Mutations in an antibody Fv against BolA family member 2

The antibody Fv covered a surface of BolA family member 2, from teleost fish, made up of two helical arginines, a strand bearing a glutamate and a tyrosine, a polar stretch running into a loop, and a glutamate-bearing helix near the C terminus. All structures and binding effects were model predictions, and experiments might show otherwise.

Target sequence: MALTSDHIRDKLRTELAAEYVDVEDTSANRCAASFKVLVVSSQFEGKPLLQRHRMVNTCLAEELKDIHAFEQKTLTPEQWEKQKSK

Starting design: VH: QVQLQESGPGLVKPSQTLSLTCSFSGFSLSEPGFIAGWIRQPSGKGLEWLAYIYFDDGKIYNPSLKSRLTISKDTSKNQVSLKITSVTAADTAVYFCARTDYGTADYWGQGTLVTVSS VL: DIQMTQSTSSLSASVGDRVTITCRASQRINKLLAWYQQKPGKAVKLLIYYASKLFSGVPSRFSGSGSGTDYTLTISSLQQEDFATYFCQQYYTYPPTFGQGTKLEIK

Structure prediction before any mutation:
């Protein structure tokens, strides 16, 4: 499977019904892929941080087998609005 | 102020392609987080979601209609368009465009009736 | 797909009445439920999101409640302009799906 920012974005968007997804490819032109994601989803409402991160990890379970470094930020829509204002 | 206006053909013959356009004002289709799309309502029936398009041109379609639907946007004209191929009488409906904000459709157009008839 | 059911297709009520409209989801939707008001020939209006949060500009006589699979919209003192059709919608998963609608009529 080709690990691309578009693939990761589309999968997170669809499976988590995410209102906004940003995927940064942090790879340095090597065979080990690395990514940083921001996921904004209403599905995170009422969920503690560890559960939100688990939801992302479950969505990307197959992709994570081939990802060297993975960073994530998981926000509710309200949290994202506050961050955008700053 | 956000406003949406649908434009459609009114009458379409069976087997033809139905084309719809939604014009937006009060926001840009390029803004991050923007999602817009189409919902329809056949006469006397419930609402049926058709498709959404994201600011980055990502698209999601109703799986039951996916093979016949094409959504697109023209950022320079601030417009979103929908095509439905091979129409039948079952496609007769009022068609609404809508913008979503965090999963809910916070602004809708007034709707445009499309009738599929010989 | 998540099925949304509004068991009452129409209600008759008088100005000043307290009205409750119900909506049931075929599975738990984590309060990701919206209520809309529809009048013929007019743009549909969002009333309530996240089951209970009032959308900007919506009169305070509208309220929502519920969790799990069972949700309600309440109008505390019905006004003339509130006679319309009301739909619930889940936005927990794609495809977003709508209830069949409840038409609120003058009696």

Numbering is sequential along each chain. Antibody residues are marked heavy or light, and unmarked residues belong to the target.

The first mutant combined heavy F55->H, heavy I60->L and light N30->D, and ranked far worse than the starting design. Originally, heavy F55 lay against Y20, heavy I60 against R13, and light N30 hydrogen-bonded to the E45 backbone. The mutant could not be placed reliably on the target, and no single mutation could be blamed.

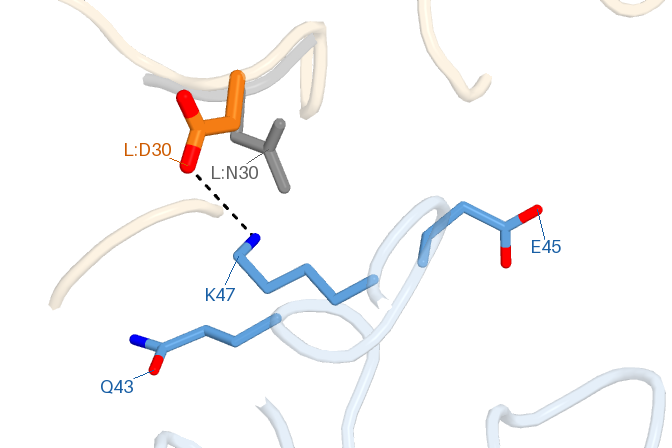
Light N30->D with target Q43, E45 and K47, showing the old side chain in gray, the new one in orange and target residues in blue. Throughout, dashed lines are the polar contacts of just the one model drawn; the text goes by what most predictions agree on, which may be fewer bonds.

Heavy Y54->N was predicted to be severely damaging. The tyrosine had rested against R13 and hydrogen-bonded to the A18 backbone, whereas the mutant's binding mode was uncertain. Asparagine was probably too short to fill both roles.

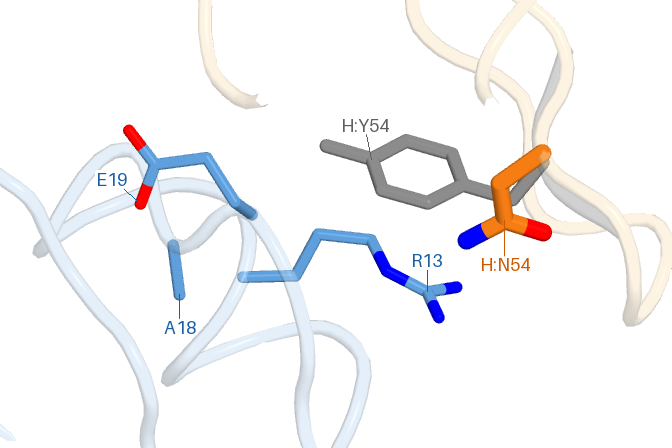
Heavy Y54->N, overlaid on the earlier design's pose, with target R13, A18 and E19.

With heavy P32->W, predicted affinity decreased sharply. The proline had sat against Y20, and no dependable complex emerged with tryptophan. The much larger ring may have crowded this site or altered the loop's shape.

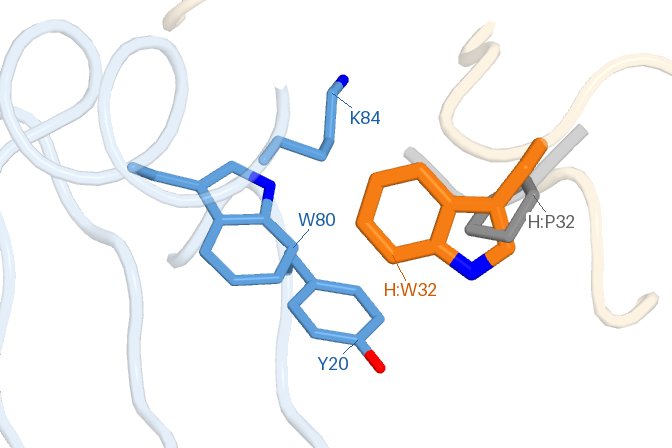
Heavy P32->W with target Y20, W80 and K84.

Heavy D106->A was predicted to improve binding and was carried forward. Neither residue at this CDR-H3 position touched the target consistently, and heavy Y102 lost its packing against P77, so the contacts did not explain the gain.

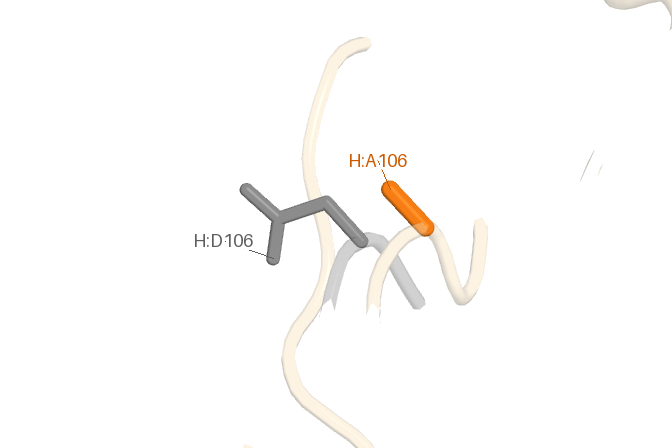
The site of heavy D106->A, with no target residue near enough to show.

Heavy F55->L ranked worse than the best design so far. Phenylalanine had packed against Y20, but leucine made no lasting contact, suggesting that hydrophobicity without the ring's reach and flat face was insufficient.

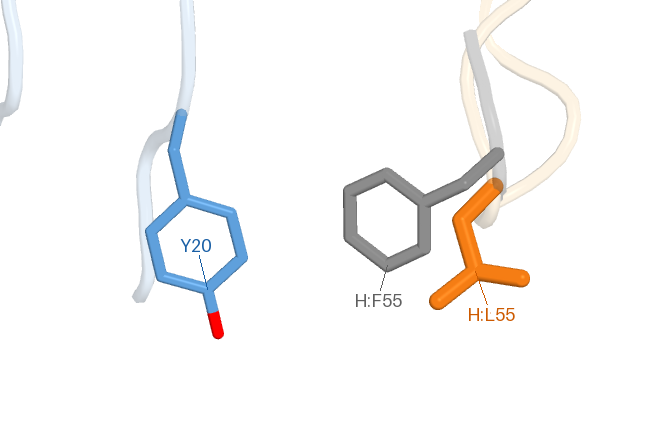
Heavy F55->L beside target Y20.

Heavy D56->N was strongly disfavored by the calculation. The aspartate had formed salt bridges with R9 and R13, and the mutant had no well-defined position on the target. Because asparagine is similar in size but neutral, the result pointed to a need for the charge.

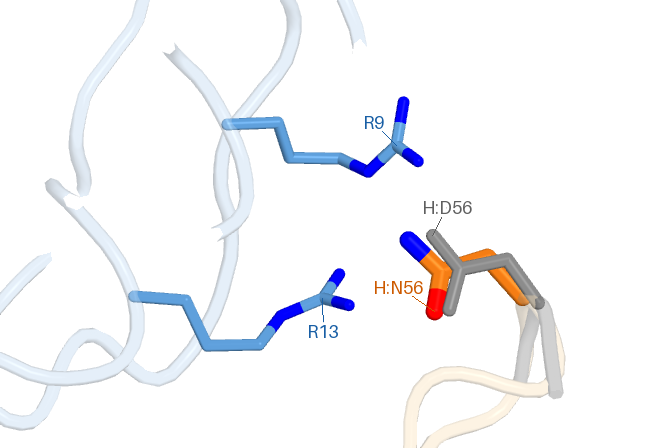
Heavy D56->N, overlaid on the earlier design's pose, with target R9 and R13.

Together, heavy T100->I, heavy D101->K and heavy Y102->F were predicted to be advantageous, and all three were kept. Heavy position 100 made no steady contact before or after. Heavy K101 grazed E19 and E81, an acidic neighborhood that plausibly suited lysine better than aspartate. Heavy F102 retained the backbone hydrogen bond to S42, added one to E19, and packed against P77 and E78. Elsewhere, light Y49 gained packing with E78, while heavy Y54 lost its bond to A18, heavy I60 its packing with R13, and light Y92 its packing with Q43. The gain could not be assigned to any one mutation.

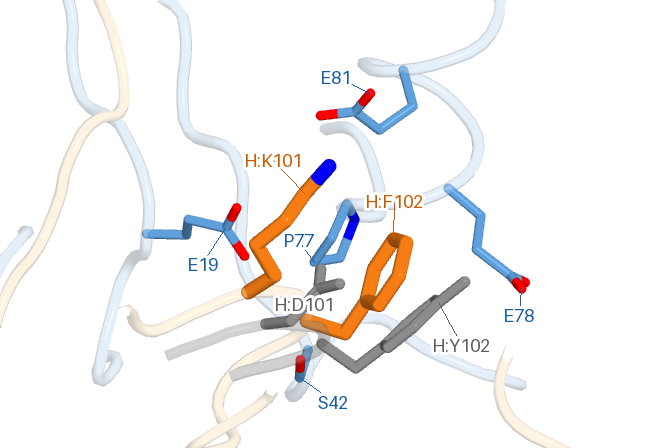
Heavy Y102->F and heavy D101->K with target E19, S42, P77, E78 and E81.

A mutant carrying heavy K101->R, light N30->D and light L32->N ranked about level with the best design so far and was not adopted. Glancing contacts became salt bridges, from heavy R101 to E19 and E81 and from light D30 to K47, and light Y92 regained its packing with Q43. However, light N32 only brushed S42 and Q43, where leucine had packed. The backbone hydrogen bonds from heavy F102 to S42 and heavy G103 to E19 also disappeared, as did the packing of light Y49 against E78. These losses may have offset the new charge pairs.

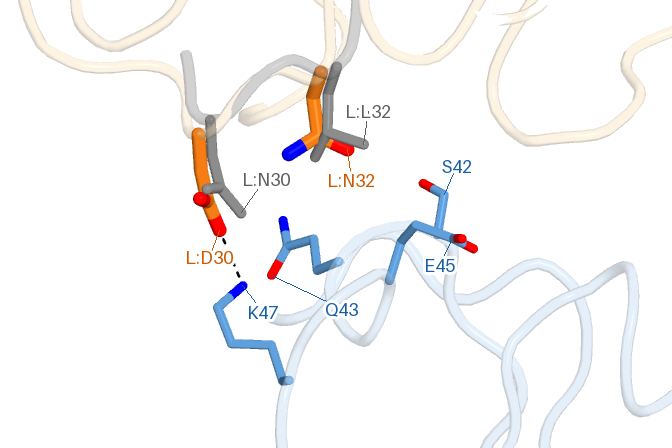
Light L32->N and light N30->D with target S42, Q43, E45 and K47.

Heavy D56->K was predicted to impair binding severely. A positive side chain replaced the salt-bridge partner of R9 and R13, and no reliable complex was obtained. Repulsion was plausible, although the asparagine result suggested that losing the negative charge was enough.

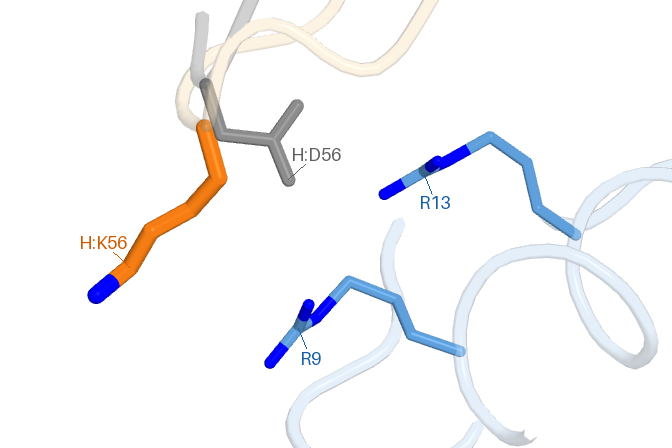
Heavy D56->K with target R9 and R13.

Heavy I60->Q left predicted affinity essentially unchanged and was not kept. Isoleucine had only skimmed R13 and T14, whereas glutamine hydrogen-bonded to T14. Such a bond may yield little when it merely replaces bonds to water.

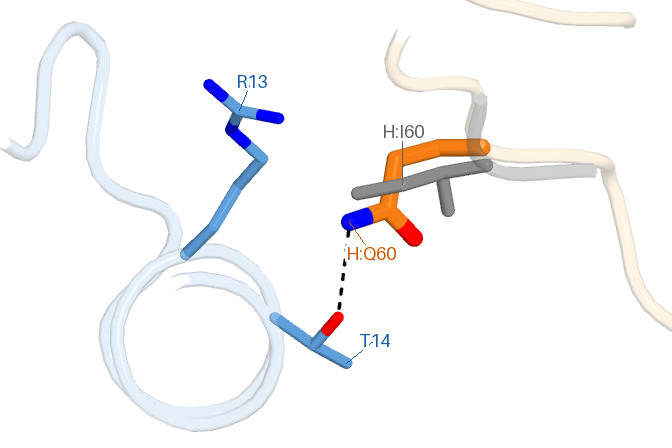
Heavy I60->Q with target R13 and T14.

Light Y92->S was predicted to be tolerated but offered no advantage, so tyrosine stayed. Both residues made a backbone hydrogen bond to Q43, which apparently did not require the ring.

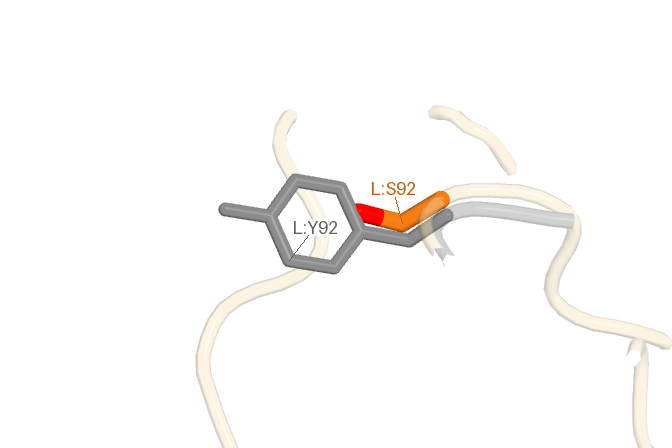
The site of light Y92->S, with no target residue near enough to show.

On its own, light L32->N ranked better and became the best design so far. Leucine had packed against S42 and Q43, while asparagine stayed against S42 and hydrogen-bonded to its backbone. Nearby, light N30 gained hydrogen bonds to K47 and the backbones of Q43 and E45, although light Y50 lost one to the E45 backbone. A small amide seemed well matched to this polar stretch. The same mutation had brought no net gain alongside heavy K101->R and light N30->D, suggesting that one or both had masked its benefit.

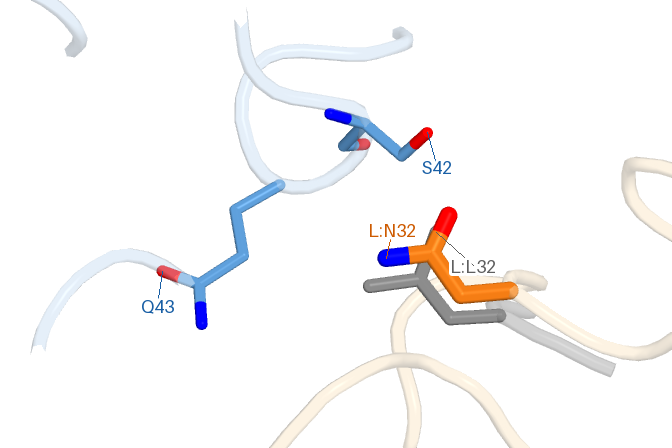
Light L32->N with target S42 and Q43.

Light F55->Y was neither favored nor disfavored by the calculation and was set aside. Neither ring engaged the target steadily, and new packing between heavy F102 and E81 brought no evident benefit.

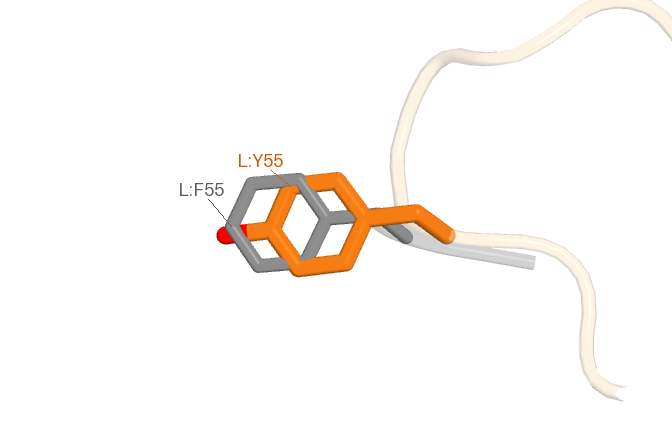
The site of light F55->Y, with no target residue near enough to show.

When heavy G33->Y, light Y49->I and light Y50->W were combined, predicted affinity decreased. Heavy Y33 packed against Y20, W80 and K84, where glycine had made only marginal contact, and light W50 preserved the packing with E45. However, light I49 gave up the tyrosine's hydrogen bond to E78, and heavy P32 lost its packing with Y20. Heavy F102 gained contact with E81 but lost its S42 bond and E78 packing. The added bulk may have displaced existing contacts, though the three effects were not separated.

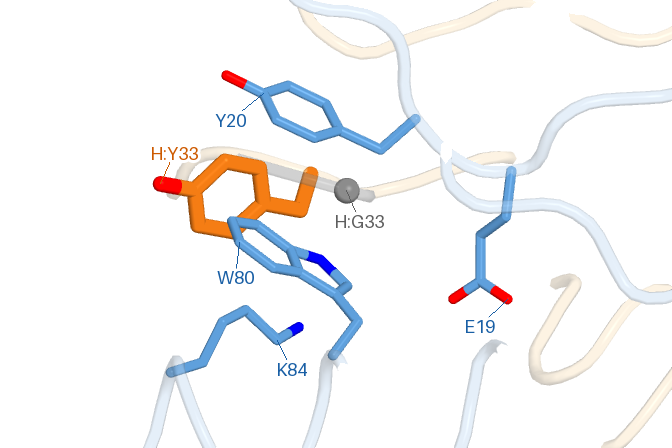
Heavy G33->Y with target E19, Y20, W80 and K84.

Heavy I60->Q, retested with light N32 present, again ranked about the same and was not retained. As before, a hydrogen bond to T14 replaced faint contacts with R13 and T14.

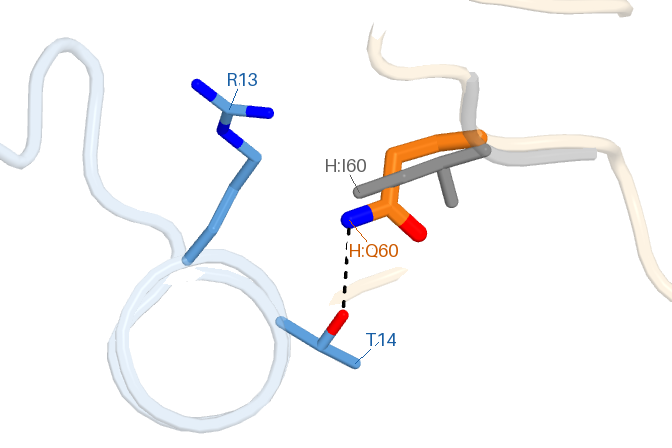
Heavy I60->Q beside target R13 and T14.

The reversion heavy F102->Y was predicted to be tolerated, without gain, and phenylalanine remained. Tyrosine kept the backbone bond to S42 and the packing with E78, but not the E19 bond or P77 contact. Removing the hydroxyl was therefore unlikely to account by itself for the earlier gain in CDR-H3.

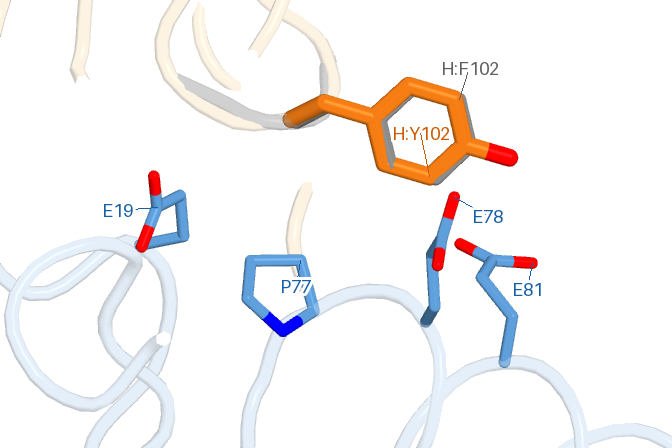
Heavy F102->Y with target E19, P77, E78 and E81.

Light Y91->R was predicted to impair binding. Tyrosine had rested against S42, whereas arginine lay against A17. Light N32 gained a hydrogen bond to S42, but heavy F102 lost its own, and light N30 lost its bond to the Q43 backbone. The ring may have supported this network better than a flexible, charged side chain could.

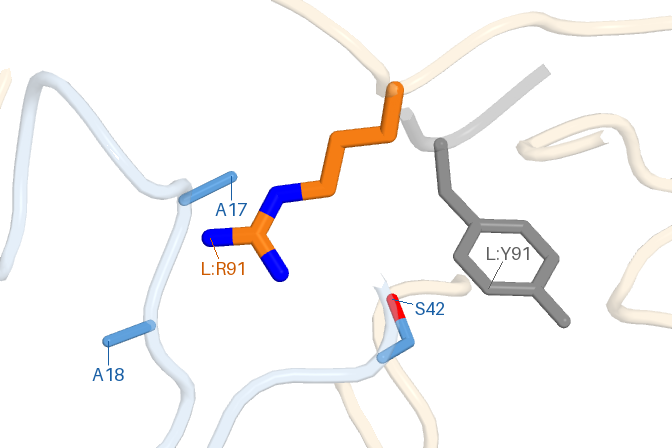
Light Y91->R with target A17, A18 and S42.

The best design overall carried heavy T100->I, heavy D101->K, heavy Y102->F, heavy D106->A and light L32->N. It ranked far better than the starting design, and its interface was predicted with confidence.

Final design: VH: QVQLQESGPGLVKPSQTLSLTCSFSGFSLSEPGFIAGWIRQPSGKGLEWLAYIYFDDGKIYNPSLKSRLTISKDTSKNQVSLKITSVTAADTAVYFCARIKFGTAAYWGQGTLVTVSS VL: DIQMTQSTSSLSASVGDRVTITCRASQRINKNLAWYQQKPGKAVKLLIYYASKLFSGVPSRFSGSGSGTDYTLTISSLQQEDFATYFCQQYYTYPPTFGQGTKLEIK

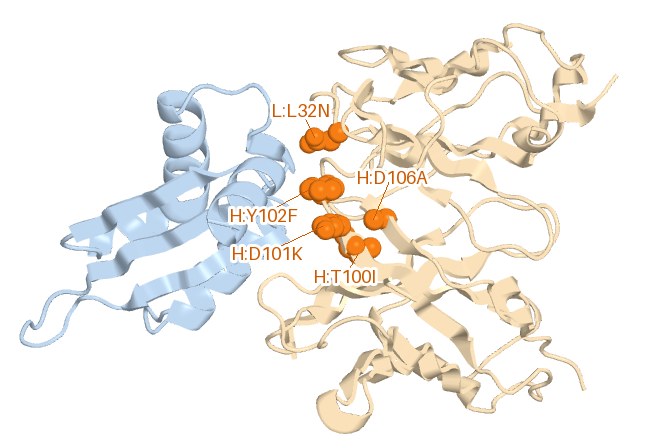
The whole final complex, with the target in pale blue, the antibody in pale orange and side chains that differ from the start as orange spheres.

Overall, the predictions favored a negative charge at heavy 56 facing R9 and R13, tyrosine at heavy 54 against R13, and both a compact proline at heavy 32 and an aromatic ring at heavy 55 against Y20. Along the stretch from S42 to K47, they favored tyrosine at light 91 and a small amide at light 32, accompanied by hydrogen bonds from light N30. Near E19, E78 and E81, they preferred a less acidic CDR-H3, although only heavy D106->A was shown to help on its own. Either phenylalanine or tyrosine served at heavy 102, and light Y49 and light K53 met E78 with a hydrogen bond and a salt bridge, respectively. Heavy 60, light 55 and light 92 accepted the single mutations tried. The calculation disfavored neutralizing or reversing the charge of heavy D56, enlarging heavy P32 to tryptophan, and removing the rings of heavy Y54, heavy F55 or light Y91.